# Designing a nanobody against ArfA

Target, peptidoglycan-binding protein ArfA from the Burkholderia cepacia complex (possibly a single domain): MLSERADHTYSQVSVTGFTDSVGSDDYNLALSKRRAESVAAYLKAHGLKTDSLTVTGRGKADPVASNATPEGRATNRRVEISLTR

Starting nanobody: DVQLVESGGGLVQPGGSLRLSCAASGRDFSTRAMGWFRQAPGKAREFVVAIAGGRIQADAVSLEGRFTISRDNAKNTVYLQINSLRPEDTAVYYCASAPGAEFGGVGYPSYYAYWGQGTLVTVSS

The two are predicted to dock like this:
Amino acid sequence: MLSERADHTYSQVSVTGFTDSVGSDDYNLALSKRRAESVAAYLKAHGLKTDSLTVTGRGKADPVASNATPEGRATNRRVEISLTR
Amino acid sequence: DVQLVESGGGLVQPGGSLRLSCAASGRDFSTRAMGWFRQAPGKAREFVVAIAGGRIQADAVSLEGRFTISRDNAKNTVYLQINSLRPEDTAVYYCASAPGAEFGGVGYPSYYAYWGQGTLVTVSS
């Protein structure tokens, strides 16, 4: 159970970046990885403790909304964080 | 029948921090997806961050690690910590609650059934 802060200790943390469908696969893989790295660095600087940290960019993969609409593309431009104790 | 009450908004200087709170009423808080959205004047409402179970999704463009979501199930409250505030963060911030716990779609406003009235954050020198 999470309490008030994101500074609790976790056994595994996964930070995965994603993009929308605009641009090349290689560009989006790099962009998504840089986004995930930025988030992970911030979390570590602000109290995240973990035995295992995985930082990944998946580019255009795994859309969660339609890339045909601006709203869907904005939703796909995301970072997902998974926290396991 | 979920009611959400945001608090913690106010006027802050650039570089400052705020913690927004969203107190939820009703049952099953711990199993619901909870999200934060914001709407600047003249702009569409945009996704900030959401949590469902142990998974968090955040807006990659605006987050840059400055926005942290946390959840306290004992208090039926979700928080948004906003650090290193910038003038472009000025917006009404809305807390939202989904009907269920599914993570897919948490970044999409139509996924959420319940919305708070919002709390205004103004960043100005």
């Amino acid at each position: 159970m999470l309490s008030e802060r994101a500074d609790h200790t976790y056994s595994q943390v996964s930070v995965t970046g994603f993009t929308d469908s605009v641009g090349s696969d290689d560009y989006n893989l790099a962009l998504s990885k840089r986004r995930a790295e930025s988030v992970a660095a911030y979390l570590k600087a602000h109290g995240l403790k973990t035995d295992s940290l995985t930082v990944t960019g998946r580019g255009k993969a795994d859309p969660v909304a339609s890339n045909a609409t601006p709203e869907g593309r904005a939703t796909n431009r995301r970072v997902e964080i998974s926290l396991t104790r | 029948d979920v009611q959400l009450v945001e608090s913690g908004g106010g006027l802050v200087q650039p570089g400052g921090s705020l913690r927004l709170s969203c107190a939820a009423s009703g049952r099953d808080f711990s199993t619901r997806a909870m999200g934060w959205f914001r709407q600047a004047p003249g702009k569409a409402r945009e996704f900030v961050v959401a949590i469902a179970g142990g998974r968090i999704q955040a807006d990659a463009v605006s987050l840059e690690g400055r926005f942290t979501i946390s959840r306290d199930n004992a208090k039926n409250t979700v928080y948004l910590q906003i650090n290193s505030l910038r003038p472009e963060d000025t917006a009404v911030y809305y807390c939202a609650s989904a009907p269920g716990a599914e993570f897919g779609g948490v970044g999409y406003p139509s996924y959420y059934a319940y919305w708070g009235q919002g709390t205004l954050v103004t960043v100005s020198s």

The site covers target strand residues R78 to T84, helical residues R35, S38, V39, Y42, A74 and T75, and loop residues M1 to E4, V64, A65 and R77. Numbering is sequential along each chain and follows no antibody scheme. Below, residues belong to the binder unless marked as the target's.

Structures and outcomes alike are computed by a model, not measured in an assay. Each design is built on and compared with the baseline, the best design so far.

## CDR2 and the target strand

Design 1 is G54→N, in CDR2. Per the model, it probably boosts affinity for the target. The starting nanobody cannot be placed on the target with confidence, so there are no old contacts to compare. N54 rests against target L83, pairs with it backbone to backbone and makes a further hydrogen bond to its main chain. Asparagine is less flexible than glycine and carries a hydrogen-bonding amide, which may help anchor CDR2 along the strand. This becomes the baseline.

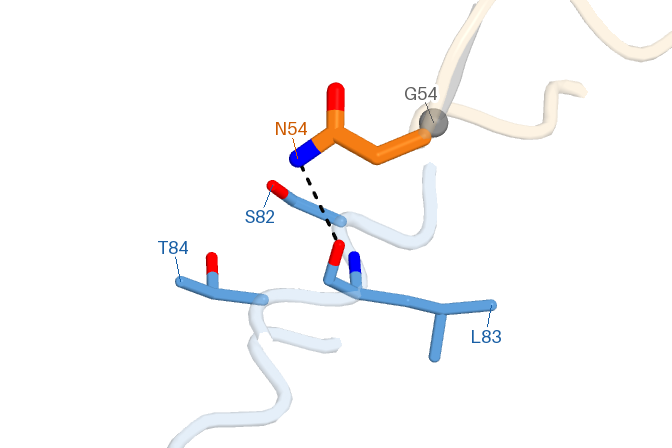
G54→N beside target S82, L83 and T84, with the old side chain in gray, the new one in orange and target residues in blue. Dashes in these pictures mark polar contacts in a single prediction; the text counts only contacts that most of the models share.

Design 2, D59→G, wins against the baseline on predicted affinity. Aspartate only grazes target A74 and R77, forming no salt bridge, and glycine keeps just the faint touch on target R77. Elsewhere, L63 settles against target R78, while R19 loses its packing and salt bridge with target E4. Removing a side chain that contributes little may let the neighboring backbone seat more comfortably. G59 is carried forward.

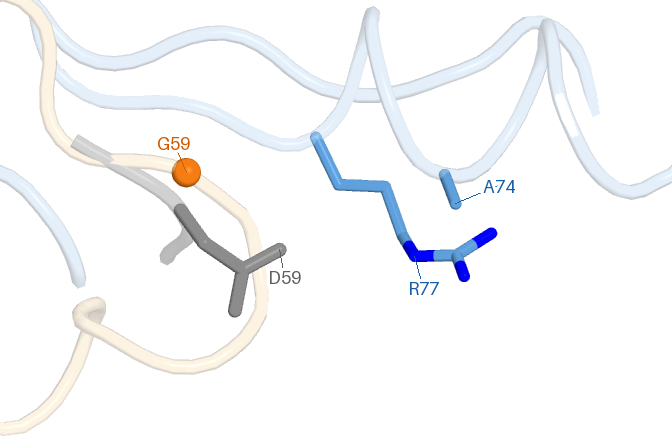
D59→G near target A74 and R77.

Design 3 combines I56→V and Q57→V. With both in place, the target is predicted to be engaged worse than by the baseline. V56 keeps the isoleucine's backbone hydrogen bond and packing with target I81, and V57 lies against target R78 as glutamine does. V56 and I69 also pick up contact with target M1. These contacts do not explain the loss, and neither change can be blamed alone. Both are dropped.

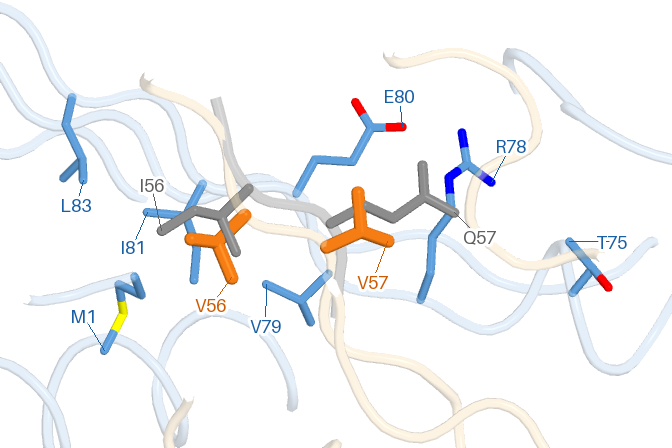
I56→V and Q57→V among target residues including M1, R78 and I81.

Design 4 pairs I56→K with G59→R, and the computed binding call is a large loss. In the baseline, I56 sits on target I81 and G59 brushes target R77; the variant has no reliable placement. Lysine brings a charge to a hydrophobic contact, and arginine adds bulk and charge near a target arginine. Either could be responsible, and the baseline stands.

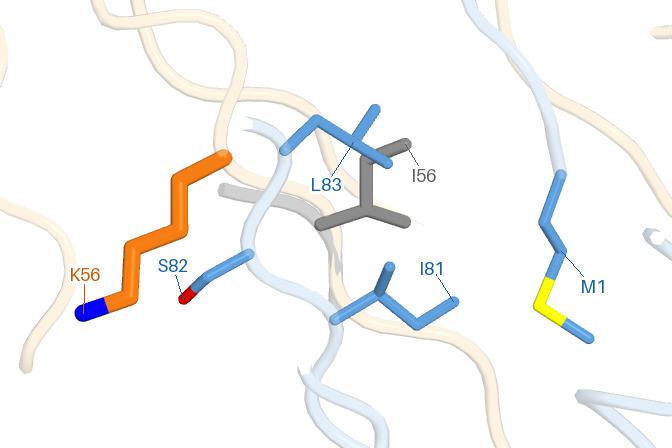
I56→K, with the variant laid onto the earlier design's pose, near target M1, I81, S82 and L83.

## CDR2 and CDR3 at the target surface

Design 5 makes G59→K and, in CDR3, Y108→R. Per the model, the pair probably lowers affinity. The nanobody takes a different pose. Position 59 trades its light touch on target R77 for backbone hydrogen bonds with target I81 and L83. Position 108 leaves target A65 to form a salt bridge with target D7, lean on target H8 and hydrogen-bond to the backbone of target H46. These attractive-looking contacts replace the old arrangement instead of adding to it. Neither change is kept.

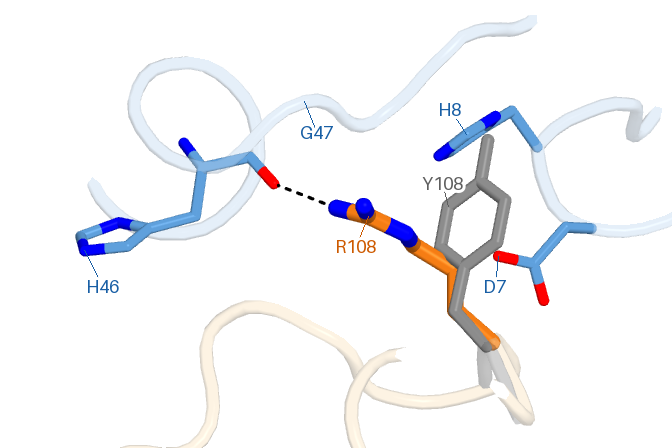
Y108→R, with the old binder laid onto the new pose, near target D7, H8, H46 and G47.

Design 6, Q57→R, ties with the baseline on predicted affinity. Like glutamine, arginine lies against target R78, and it also reaches target V64 and forms a salt bridge with target E80. Its positive charge sits close to that of target R78, however, so repulsion may cancel the benefit. Q57 stays.

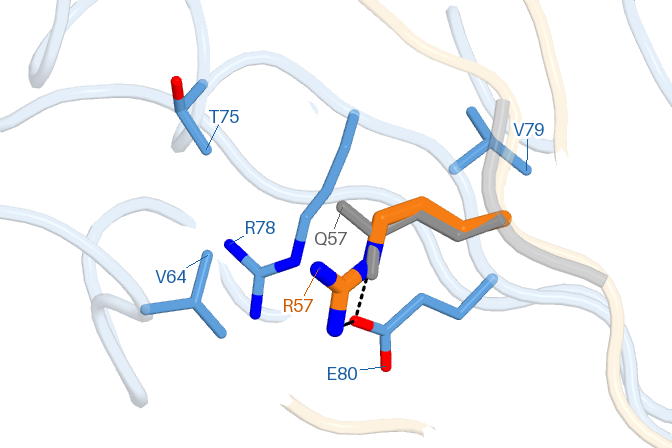
Q57→R among target residues including V64, R78 and E80.

Design 7 is G107→I, in CDR3. With it in place, modelled engagement of the target is far worse than the baseline's. Glycine just skims target T75, whereas the isoleucine variant finds no dependable pose. A bulky side chain that branches next to the backbone may crowd this spot or disfavor the loop's shape. G107 stays.

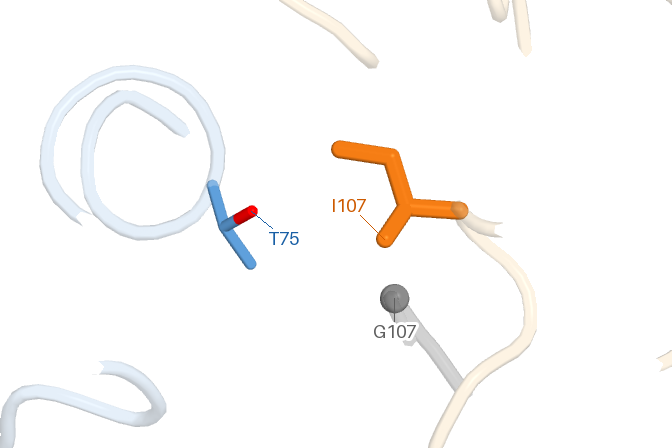
G107→I beside target T75.

## The hydrophobic patch beside the strand

For design 8, A58→I, the predicted binding call is essentially no change. Alanine touches target M1, while isoleucine nestles against target V39 and I81; both make a backbone hydrogen bond with target V79. Framework residue T68 also gains a hydrogen bond to target Y42. The contacts do not reveal why these additions bring no benefit, and the baseline is unchanged.

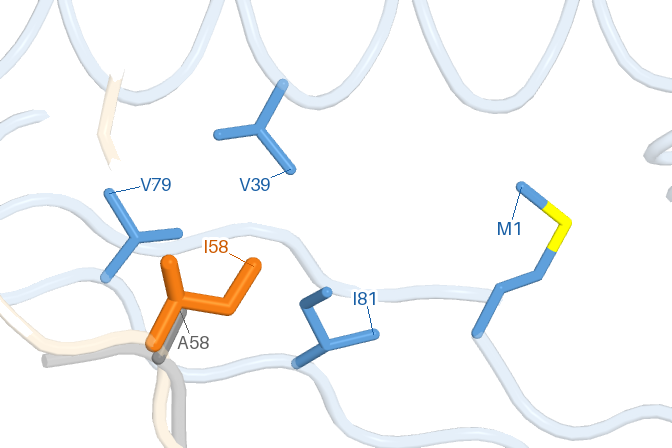
A58→I with target M1, V39, V79 and I81.

Design 9 is A58→D, which, per the model, probably lowers affinity sharply. Alanine's contacts with target M1 and V79 give way to a complex that cannot be placed confidently. This position faces nonpolar side chains, so a carboxylate would likely shed water without finding a charged partner in return. The change is discarded.

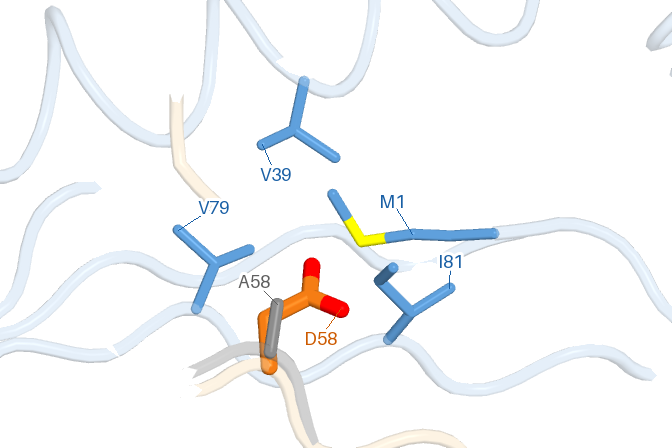
A58→D, with the variant laid onto the earlier design's pose, near target M1, V39, V79 and I81.

Design 10, carrying A58→L and Y108→F, beats the baseline on predicted affinity. L58 keeps the backbone hydrogen bond with target V79 and exchanges alanine's contact with target M1 for packing against target V39, V79 and I81. Where tyrosine meets only target A65, F108 also meets target V64 and T75. I56 gains contact with target L2 as well. Fuller nonpolar packing is a plausible cause, though the credit cannot be assigned to either change. Both enter the baseline.

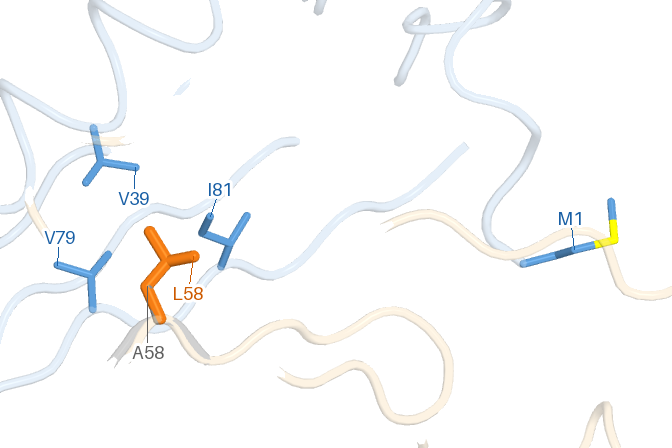
A58→L with target M1, V39, V79 and I81.

## The strand and its neighboring loops

Design 11 is G107→S. With serine in place, the target is predicted to be engaged about as well as by the baseline. Serine adds a faint touch on target V64 to glycine's on target T75, and I56 loses contact with target L2. A small side chain seems to fit here without doing useful work. The baseline keeps glycine.

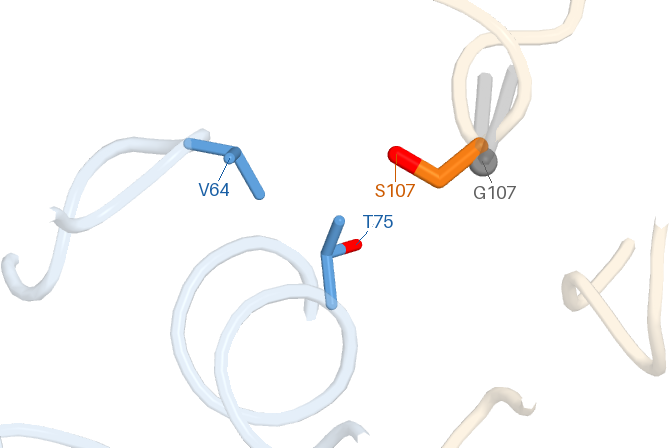
G107→S near target V64 and T75.

Design 12, G59→D, restores the starting residue, and the computed call is a large loss. Aspartate, like glycine, hardly reaches target R77. Y79 gains contact with target E4, but L63 comes away from target R78, reversing what is seen in design 2. Together, the two designs suggest that aspartate hinders the seating of the neighboring framework, despite the opposite charge nearby. G59 stays.

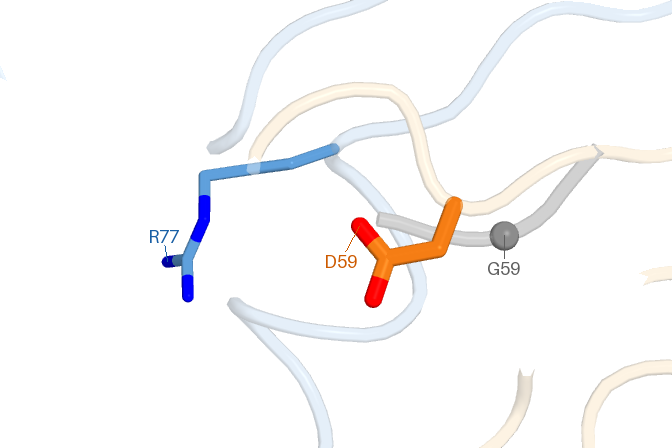
G59→D beside target R77.

Design 13 joins L58→G with F103→N in CDR3. Per the model, the pair probably weakens binding greatly. In the baseline, L58 covers target V39, V79 and I81, and F103 rests on target E80; the variant has no trustworthy pose. Losing two large nonpolar side chains likely strips away important packing, although their shares cannot be separated. Both changes are dropped.

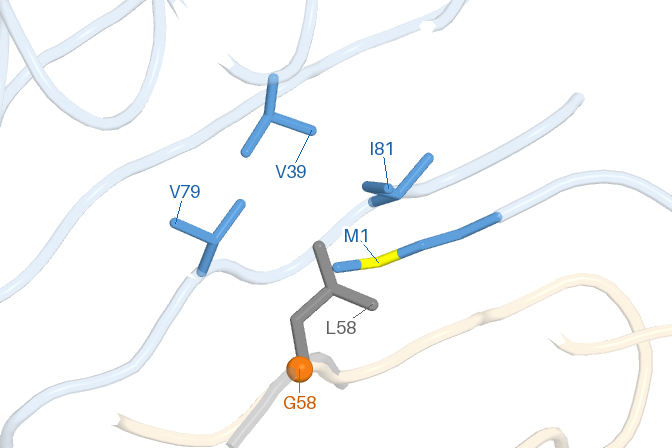
L58→G with target M1, V39, V79 and I81.

Design 14, with Q57→R and G107→S, loses heavily to the baseline on predicted affinity. The pose shifts. Position 57 leaves target R78, packing and forming a salt bridge with target E80 and hydrogen-bonding to target S82. Position 107 now grazes target E80 instead of target T75. Each change is about neutral alone, though Q57→R is tested singly only on an earlier baseline. The contacts leave the size of the loss unexplained, but tolerated changes evidently need not combine safely. The baseline stands.

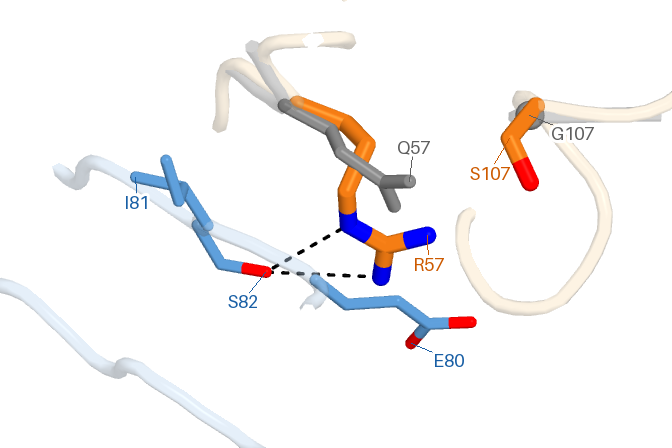
Q57→R and G107→S, with the old binder laid onto the new pose, near target E80, I81 and S82.

Design 15 is L58→F. With the ring in place, the target is expected to be engaged worse than by the baseline. Phenylalanine retains contact with target V39 and I81 and the backbone bond to target V79, but lacks leucine's packing on that valine. Along the strand, N54 loses a hydrogen bond to the backbone of target L83, and I56 loses its packing on target I81. New hydrogen bonds from R66 to target Y42 and from N83 to target H46 apparently do not compensate. The ring may be bulky enough to nudge CDR2 out of place, and L58 stays.

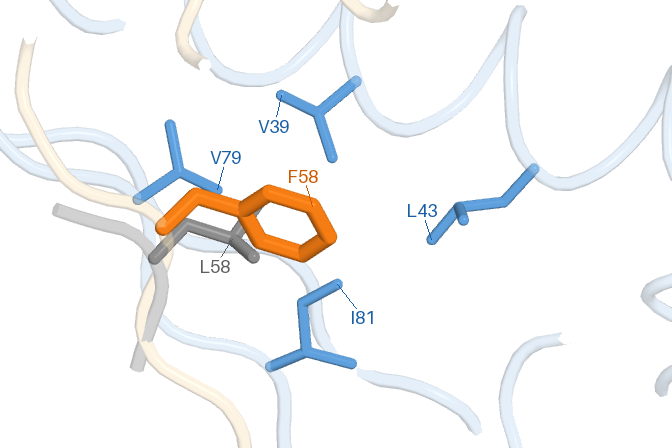
L58→F with target V39, L43, V79 and I81.

## CDR3 beside target V64 and T75

For design 16, F108→Q, the predicted binding call is a gain. Phenylalanine's packing against target V64, A65 and T75 is replaced by a hydrogen bond from glutamine to the backbone of target V64. Loops often leave main-chain groups available for bonding, and a flexible amide that meets one may suit this spot better than an aromatic ring. Q108 joins the baseline.

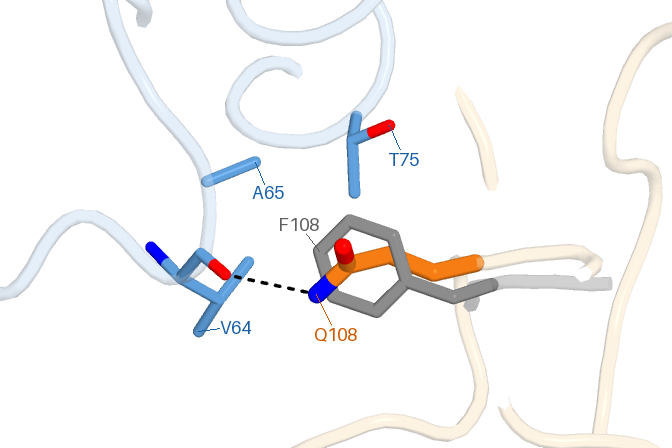
F108→Q with target V64, A65 and T75.

Design 17, G107→L, probably lowers affinity according to the model. Leucine presses against target V64 and T75, where glycine only skims the latter, and Q57 gains a hydrogen bond to the backbone of target V79. The added contacts do not account for the loss. Since serine alone is tolerated and isoleucine is not, bulk here may strain the CDR3 loop. G107 stays.

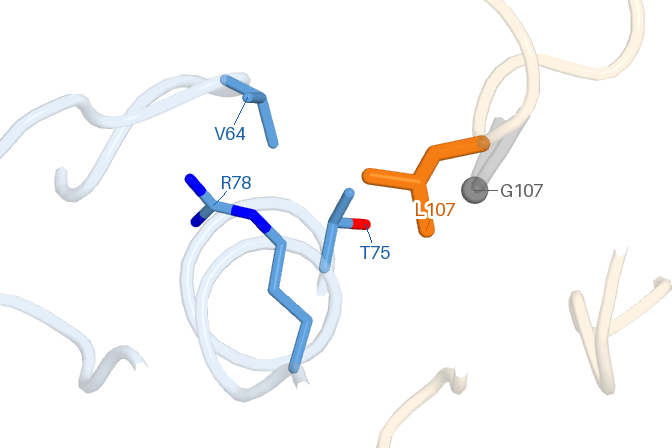
G107→L near target V64, T75 and R78.

## CDR2 beside target R77

Design 18, G59→R, falls far behind the baseline on predicted affinity. Glycine sits just within reach of target R77, while the arginine variant has no convincing placement. This isolates a change from design 4 and shows that, on the present baseline, it is damaging without I56→K. Charge repulsion may contribute, but aspartate also fares poorly, which points more toward crowding or a need for glycine's backbone freedom. The change is dropped.

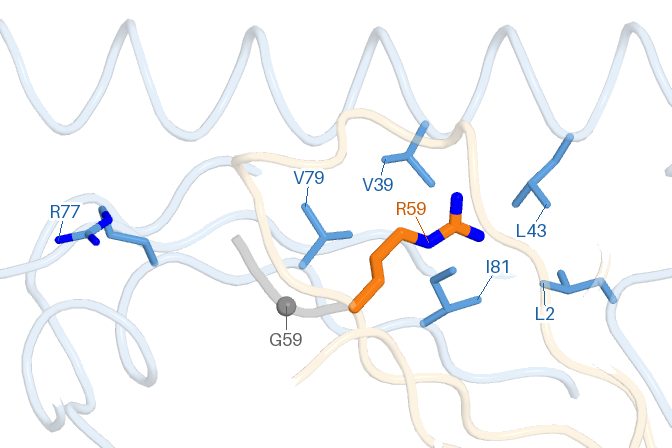
G59→R, with the variant laid onto the earlier design's pose, among target residues including V39, R77, V79 and I81.

Design 19 is G59→F. With it in place, the target is predicted to be engaged far worse than by the baseline. Glycine's light contact with target R77 again gives way to an uncertain pose. Phenylalanine is uncharged, which strengthens the inference that size or backbone shape is the main constraint. G59 stays.

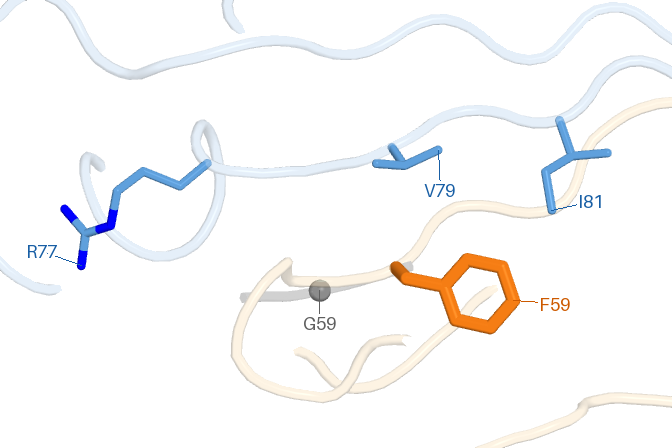
G59→F near target R77, V79 and I81.

## The whole interface

The best design overall is design 16, which carries G54→N, A58→L, D59→G and Y108→Q, the last by way of phenylalanine. It is predicted to bind far better than the start, and its interface is modelled with confidence.

Final sequence: DVQLVESGGGLVQPGGSLRLSCAASGRDFSTRAMGWFRQAPGKAREFVVAIAGNRIQLGAVSLEGRFTISRDNAKNTVYLQINSLRPEDTAVYYCASAPGAEFGGVGQPSYYAYWGQGTLVTVSS

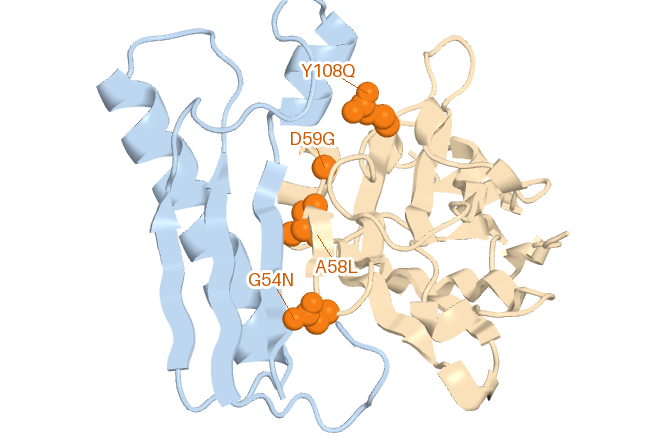
The whole final complex, with the target in pale blue, the binder in pale orange and the side chains that differ from the start as orange spheres.

The predictions favor a binder that pairs backbone to backbone with the target strand and the loop leading into it. N54, I56, L58 and A60 bond to target L83, I81, V79 and R77, respectively. Around this spine, R55 forms a salt bridge with target E80, F103 packs against the same glutamate, and Q57 lies on target R78. The framework contributes too, with L63 on target R35, R78 and V79, and T68 and S70 on the target's first residues. Of these supporting positions, only 57 is varied alone.

The favored side chains are asparagine at 54, a medium aliphatic residue such as leucine at 58, and glutamine at 108 to reach the backbone of target V64. Isoleucine at 56 and glutamine at 57 are not bettered by the alternatives tried. Position 59 does best as glycine, and 107 should stay small. The predictions argue against aspartate or an aromatic ring at 58, charged or large residues at 59, bulky residues at 107, and combinations that gain a salt bridge at the cost of the overall pose.